Designing an antibody Fv against the group II intron-encoded protein LtrA

Target sequence, from LtrA of Bacilli: MSQLLDNILSRSNMLDAYNQVRANKGSAGIDGVTIDEIDDYLRKHWRSTKELIKQRKYKPQPVLRVEIPKANGGVRQLGIPTVMDRMIQQAIVQVITRLYC

Starting Fv, with VH and VL each numbered sequentially: VH: QVQLQQSGAELVRAGSSVKMSCKASGYTFTDYNMNWVKQRPGQGLEWIGYILPALGDSSYNEKFKGKTTLTVDRSSSTAYMQLRSLTSEDAAVYFCARQLIFDDDDYNWAFDSWGQGTTLTVSS VL: DIQMTQTTSSLSASLGDRVTISCRASQDIDKNLNWYQQKPDGTVKLLIYYASSLQSGVPSRFSGSGSGTDYSLTISNLEHEDIATYFCQQEWSSPQTFGGGTKLEIK

The predicted pose of the binder on its target:
């Protein structure tokens, strides 16, 4: 269990997740933090969030609900996670994908 | 051993452009942000921006948007900075410096290795 | 932008002295402050990060302190190799900004 969390939170894995979130761009979630603000946000909040993850107390924030126009008309409902939550989810998926692929 | 080797001094006419390089060795080039810093005599140090070598994506100090373009060549582990429309205000020494994120000590976001600097002189 | 002020631009001291270099931020930067050394040949080296953490390979006679807006770098037992200009830098908010530098000379 702690080895899995260590792998998720490793520098190389977190850097890969950060790069993927930067590459995908995307809009701010409910906290209003944009991709352009990610570095300033991480300097302030990553250490405490990392500790919450280690203690299994981390909880994602609610997604921001938005409507996106479809190519053929109409709308699609989309939930936009915060940039931090997208990064953490990406880091988890990267490790899990290696285990089960 | 980490090394950032910058290109040689430049003498360039006002109004033209210059492109300088920063070749990295001794570490995985795509694992660090590459920053650029301007040093003018009497003006101190100014942060220009950084590039993510893994993506080629850049972030700029607003003061230098429009003046500068940052690029990388991953195959040669080399970062580049182009300055356009040169004026006497652009005459300076320019440094590249790598920045670690997500290091083992989450507090270390500093520029932990610097190039030797490239001197730019602008002629009329 | 956050302004970083080093009011002492030049400082002269003797071998073996203890010197303190001050740096003030225009707002609270919550210890997000680094110290760099620039030697006379122009080379730059990281000394201290996060106000007080010593970078690997830096002699322990260098130390940093401070919080809020007021920070300092202390060099104990001054040596000839410490002749340099010292810059503080904040990383609290983009754009990152530097102090004007303090030049240290040995008399």

Every structure and outcome here is a prediction from a modeled interface, not a measurement.

What does VH Thr30→Arg/Asp57→Ser/Asp106→Glu do to the starting design, the first template? It is predicted to weaken binding. Arg30 gains a salt bridge to target Asp16, and Glu106 gains one to target Lys50. However, position 57 gives up its bridges to target Arg22 and Lys25, and VL Ser94 loses a hydrogen bond to target Asp40. The new charge pairs apparently fail to compensate.

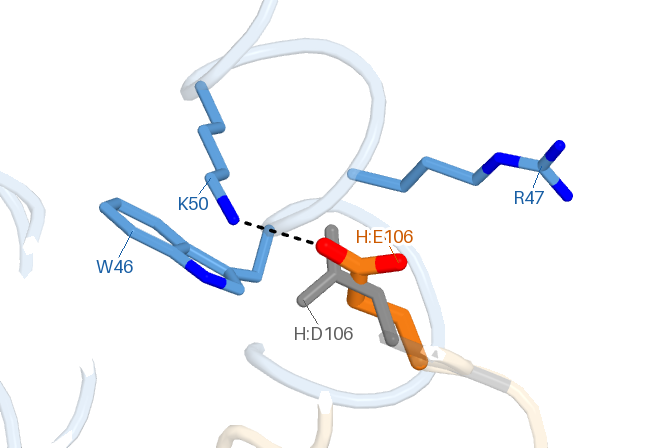
VH Asp106→Glu beside target Trp46, Arg47 and Lys50, with the old side chain gray, the new one orange and target residues blue. Dashes in these pictures mark polar contacts in a single prediction; the text follows the consensus of the predictions, so the two can differ.

How does VH Leu100→Glu/Tyr107→Trp with VL Ser93→Tyr fare? It ranks worse than the template. Glu100 turns packing against target Arg11 into a salt bridge, and Trp107 rests on target Arg47 as tyrosine did. Tyr93 only grazes target Lys44, while neighboring VL Ser94 loses its hydrogen bonds to target Asp40, a possible source of the decline.

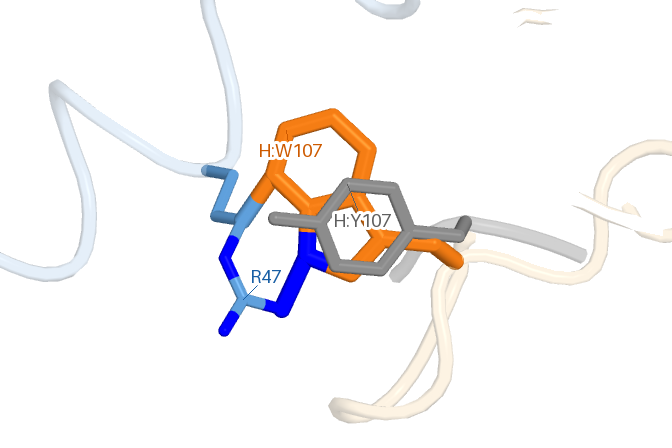
VH Tyr107→Trp beside target Arg47.

What follows from VH Asp57→Trp/Ile101→Val/Tyr107→Phe? The set is expected to reduce affinity sharply. It removes the charge that pairs with target Arg22 and Lys25 and shortens the side chain lying against target Leu15 and Tyr18. No reliable pose emerges, so the new contacts are unknown.

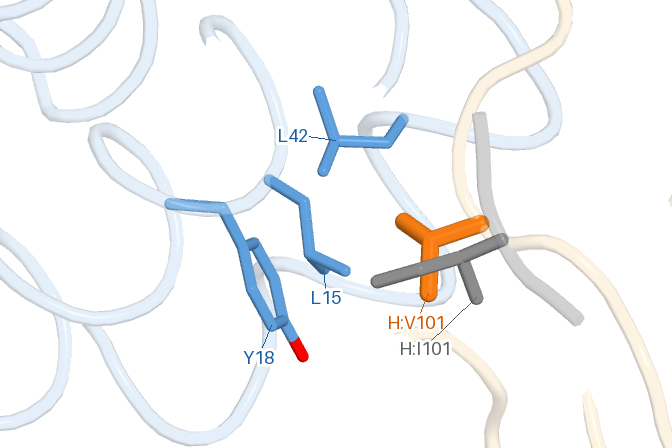
VH Ile101→Val with target Leu15, Tyr18 and Leu42.

Does VH Gln99→Ser, in CDR-H3, matter? The ranking hardly moves, and the template stays. Glutamine only brushes target Arg43 and serine makes no lasting contact, suggesting that this position contributes little directly.

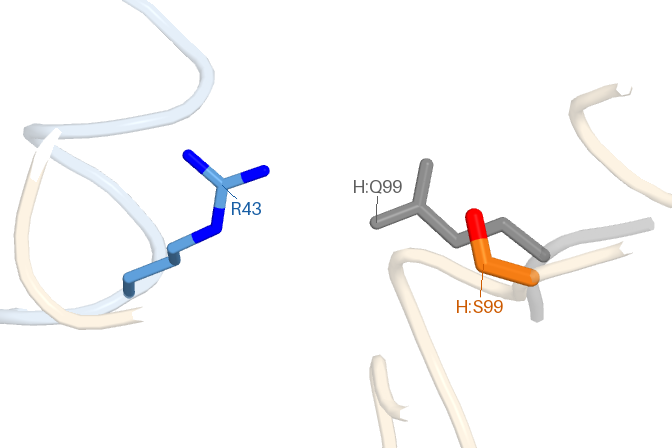
VH Gln99→Ser near target Arg43.

What about VH Asp31→Tyr/Tyr50→Leu/Asp57→Ser? These replacements are predicted to destabilize the complex greatly. In the template, the Asp31 backbone bonds to target Arg11, and Tyr50 hydrogen-bonds to target Arg22 and Asp39. Leucine lacks that hydroxyl and serine lacks the charge of Asp57, which may leave Arg22 short of polar partners, although the new pose is too uncertain to confirm this.

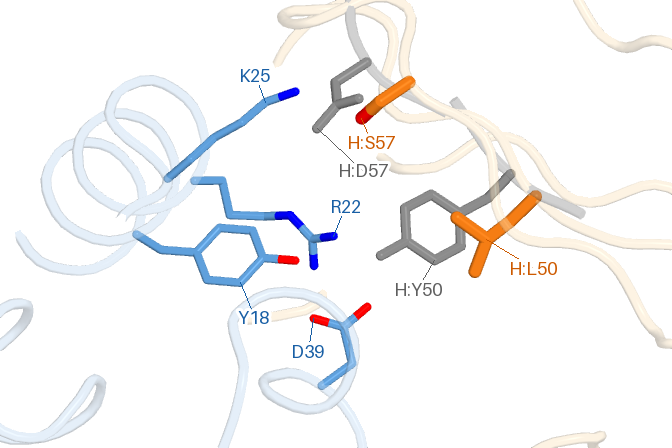
VH Tyr50→Leu/Asp57→Ser with target Tyr18, Arg22, Lys25 and Asp39.

How does the template respond to VH Tyr32→Trp/Leu100→Phe with VL Ser93→Arg? The variant is predicted to bind more weakly. Trp32 scarcely reaches target Arg11, and Phe100 merely retains leucine's contact with it. Arg93 puts a positive charge near target Lys44, so repulsion may contribute.

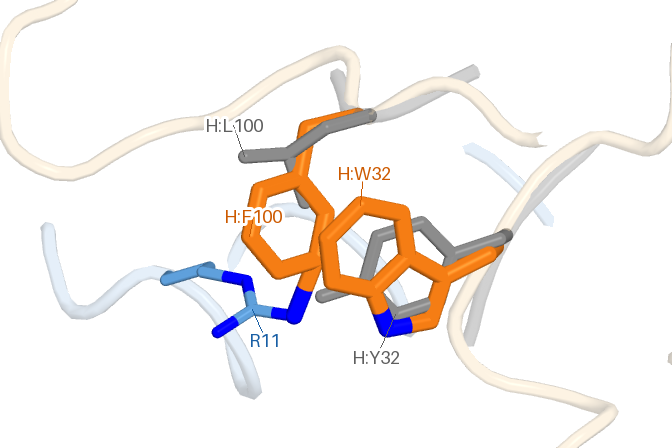
VH Tyr32→Trp/Leu100→Phe around target Arg11.

Where does VH Asp57→Asn/Leu100→Pro with VL Gln96→Gly rank? It is about level with the template and is not kept. The salt bridges from position 57 disappear, Pro100 only skims target Arg11, and Gly96 loses a faint contact with target Arg43. The contacts do not explain this tolerance, but it cautions against blaming earlier declines on the loss of Asp57 alone.

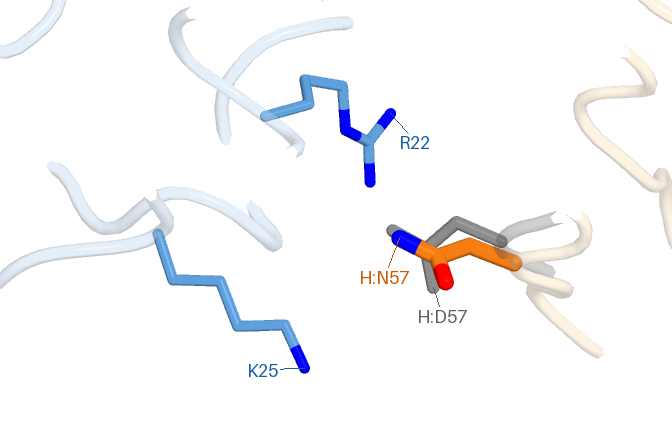
VH Asp57→Asn beside target Arg22 and Lys25.

What does VL Ser93→Asn do in CDR-L3? It is predicted to strengthen binding and enters the template. Serine hardly reaches target Asp40, whereas asparagine hydrogen-bonds to target Lys44. A neutral amide can accept a bond from lysine, which plausibly suits this spot better than a bulky tyrosine or a positive arginine.

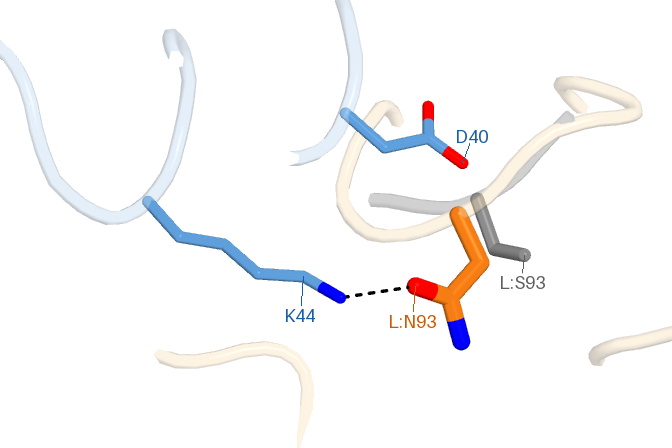
VL Ser93→Asn with target Asp40 and Lys44.

On this template, what comes of VH Asp106→Asn/Tyr107→Phe/Trp109→Met? The combination is expected to enhance affinity, and all three replacements carry forward. CDR-H3 rearranges: position 107 leaves target Arg47 and settles against target Tyr18, Asp39, Leu42 and Arg43, taking over surface that Trp109 covered. Met109 has no stable contact. Asn106 hydrogen-bonds to target Arg47, while the salt bridge that Asp106 had by now formed with target Lys50 passes to VH Asp105. A ring without a hydroxyl may be easier to bury, but this round isolates no single replacement.

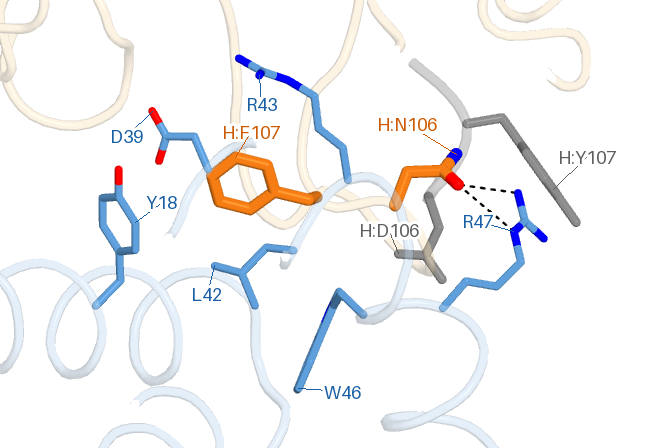
VH Asp106→Asn/Tyr107→Phe near target Tyr18, Leu42, Arg43 and Arg47, with the old binder overlaid on the new pose.

What happens with VH Tyr50→Asn, in CDR-H2? The design ranks worse. Tyrosine hydrogen-bonds to target Tyr18, Arg22 and Asp39 in this template, and asparagine holds none of them. Although polar, it is probably too short to reach.

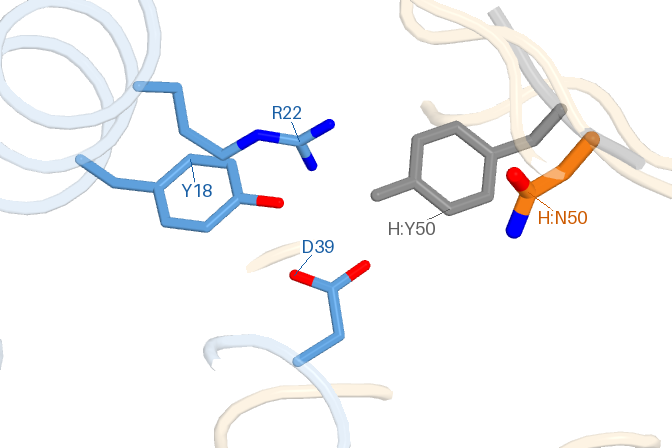
VH Tyr50→Asn with target Tyr18, Arg22 and Asp39.

How does VH Leu100→Lys/Phe102→Leu/Phe107→Met compare? Weaker binding is predicted. Leu102 keeps part of phenylalanine's hydrophobic patch but loses target Tyr18 and Met87. Met107 shifts out to target Arg47, and Lys100 makes little contact with the similarly charged target Arg11. Loss of the broad aromatic surfaces is a plausible cause.

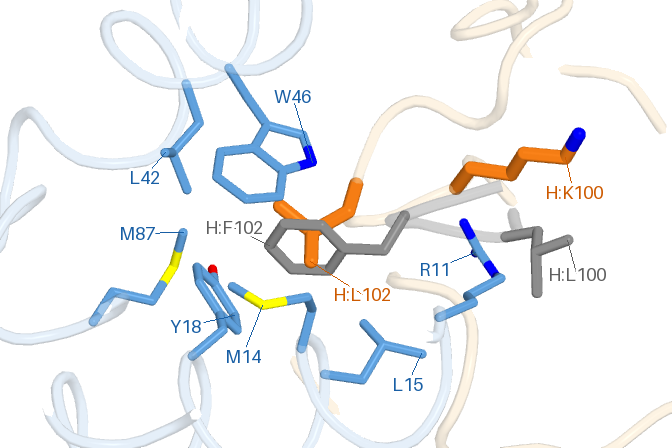
VH Leu100→Lys/Phe102→Leu among target Arg11, Met14, Leu15, Tyr18, Trp46 and Met87.

What is the effect of VH Asp104→Ser? Predicted affinity is essentially unchanged, and the template keeps aspartate. Both residues make a backbone hydrogen bond with target Lys50, so the acidic side chain seems dispensable.

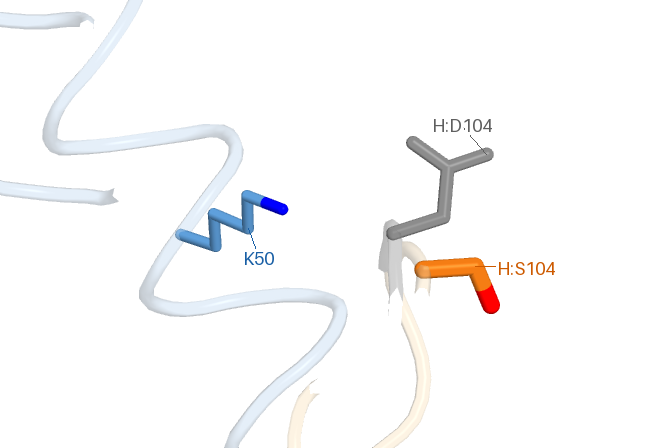
VH Asp104→Ser beside target Lys50.

And VH Asp104→Trp, at the same position? It ranks far worse. Tryptophan abandons the bond to target Lys50 and lies against target Leu42, Arg43 and Trp46, partly the surface VH Phe107 uses. VH Tyr50 and Phe102 also lose contacts, suggesting that the large ring disturbs the wider fit.

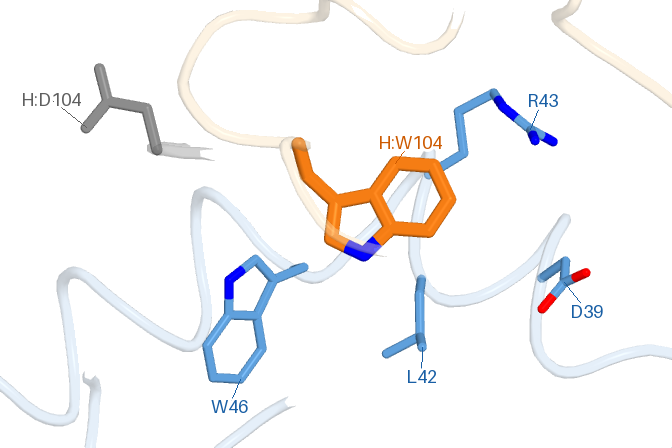
VH Asp104→Trp near target Asp39, Leu42, Arg43 and Trp46, with the old binder overlaid on the new pose.

What does VH Leu52→Asn do in CDR-H2? The variant is predicted to bind more tightly and becomes the template. Leucine's packing against target Tyr18 and Arg22 gives way to a hydrogen bond with target Asn19. VH Leu55 also gains contact with that asparagine, and VH Phe107 reaches target Trp46. An amide appears to suit this polar stretch of helix.

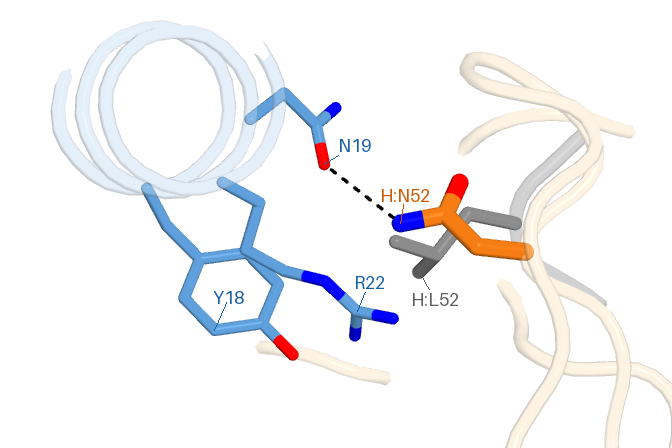
VH Leu52→Asn with target Tyr18, Asn19 and Arg22.

How does VL Glu91→Asp fare? It is expected to reduce affinity substantially. The charge and the backbone hydrogen bond to target Arg43 remain, but both this residue and VH Asn108 stop packing against that arginine. VH Asp31 also loses a salt bridge to target Arg11. Glutamate's extra length seems to support the surrounding arrangement.

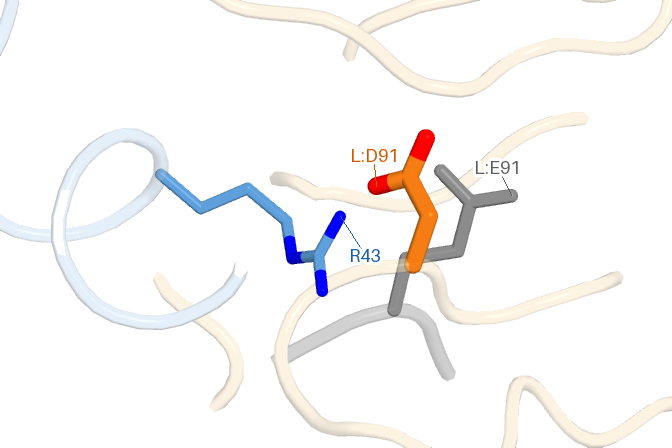
VL Glu91→Asp beside target Arg43.

What about VH Ile101→Val on its own? It is predicted to destabilize the complex. Both side chains touch target Leu15 and Tyr18, so the contacts offer no clear explanation, though valine, one carbon smaller, may fill the space less well.

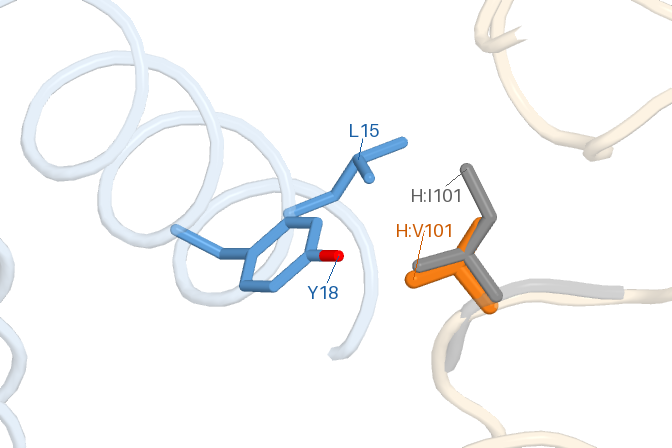
VH Ile101→Val against target Leu15 and Tyr18.

The best design overall carries VH Leu52→Asn/Asp106→Asn/Tyr107→Phe/Trp109→Met and VL Ser93→Asn. It ranks far better than the start, and its interface is modeled with confidence.

Its sequence is: VH: QVQLQQSGAELVRAGSSVKMSCKASGYTFTDYNMNWVKQRPGQGLEWIGYINPALGDSSYNEKFKGKTTLTVDRSSSTAYMQLRSLTSEDAAVYFCARQLIFDDDNFNMAFDSWGQGTTLTVSS VL: DIQMTQTTSSLSASLGDRVTISCRASQDIDKNLNWYQQKPDGTVKLLIYYASSLQSGVPSRFSGSGSGTDYSLTISNLEHEDIATYFCQQEWNSPQTFGGGTKLEIK

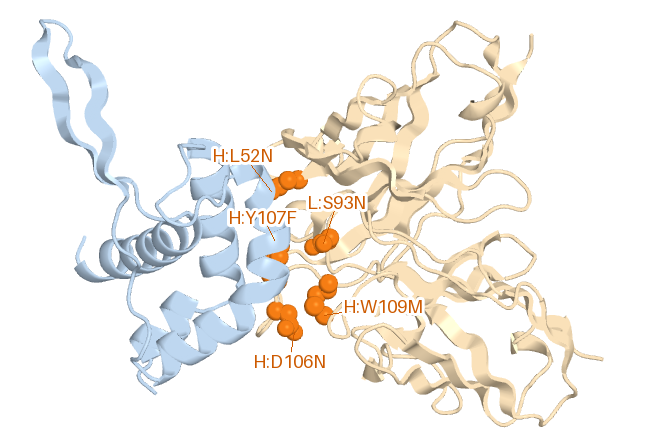
The whole final complex, with the target pale blue, the binder pale orange and side chains that differ from the start as orange spheres.

Against this target, the predictions favor a hydrophobic CDR-H3 center surrounded by polar partners. VH Ile101, Phe102 and Phe107 together cover target Met14, Leu15, Tyr18, Leu42, Trp46 and Met87. Beside them, the favored residues are a long hydrogen-bonding tyrosine at VH 50, amides at VH 52 and VL 93 for target Asn19 and Lys44, and glutamate at VL 91 against target Arg43. Around the rim, VH Asp31, Asp57 and Asp105 pair with target Arg11, Arg22 and Lys50, while VL Ser94 bonds to target Asp40.

The predictions argue against shortening VH Tyr50, VH Ile101 or VL Glu91, and against a bulky ring at VH 104. Less certainly, because those replacements came in groups, they disfavor giving up the two central phenylalanines or placing a positive charge beside target Lys44.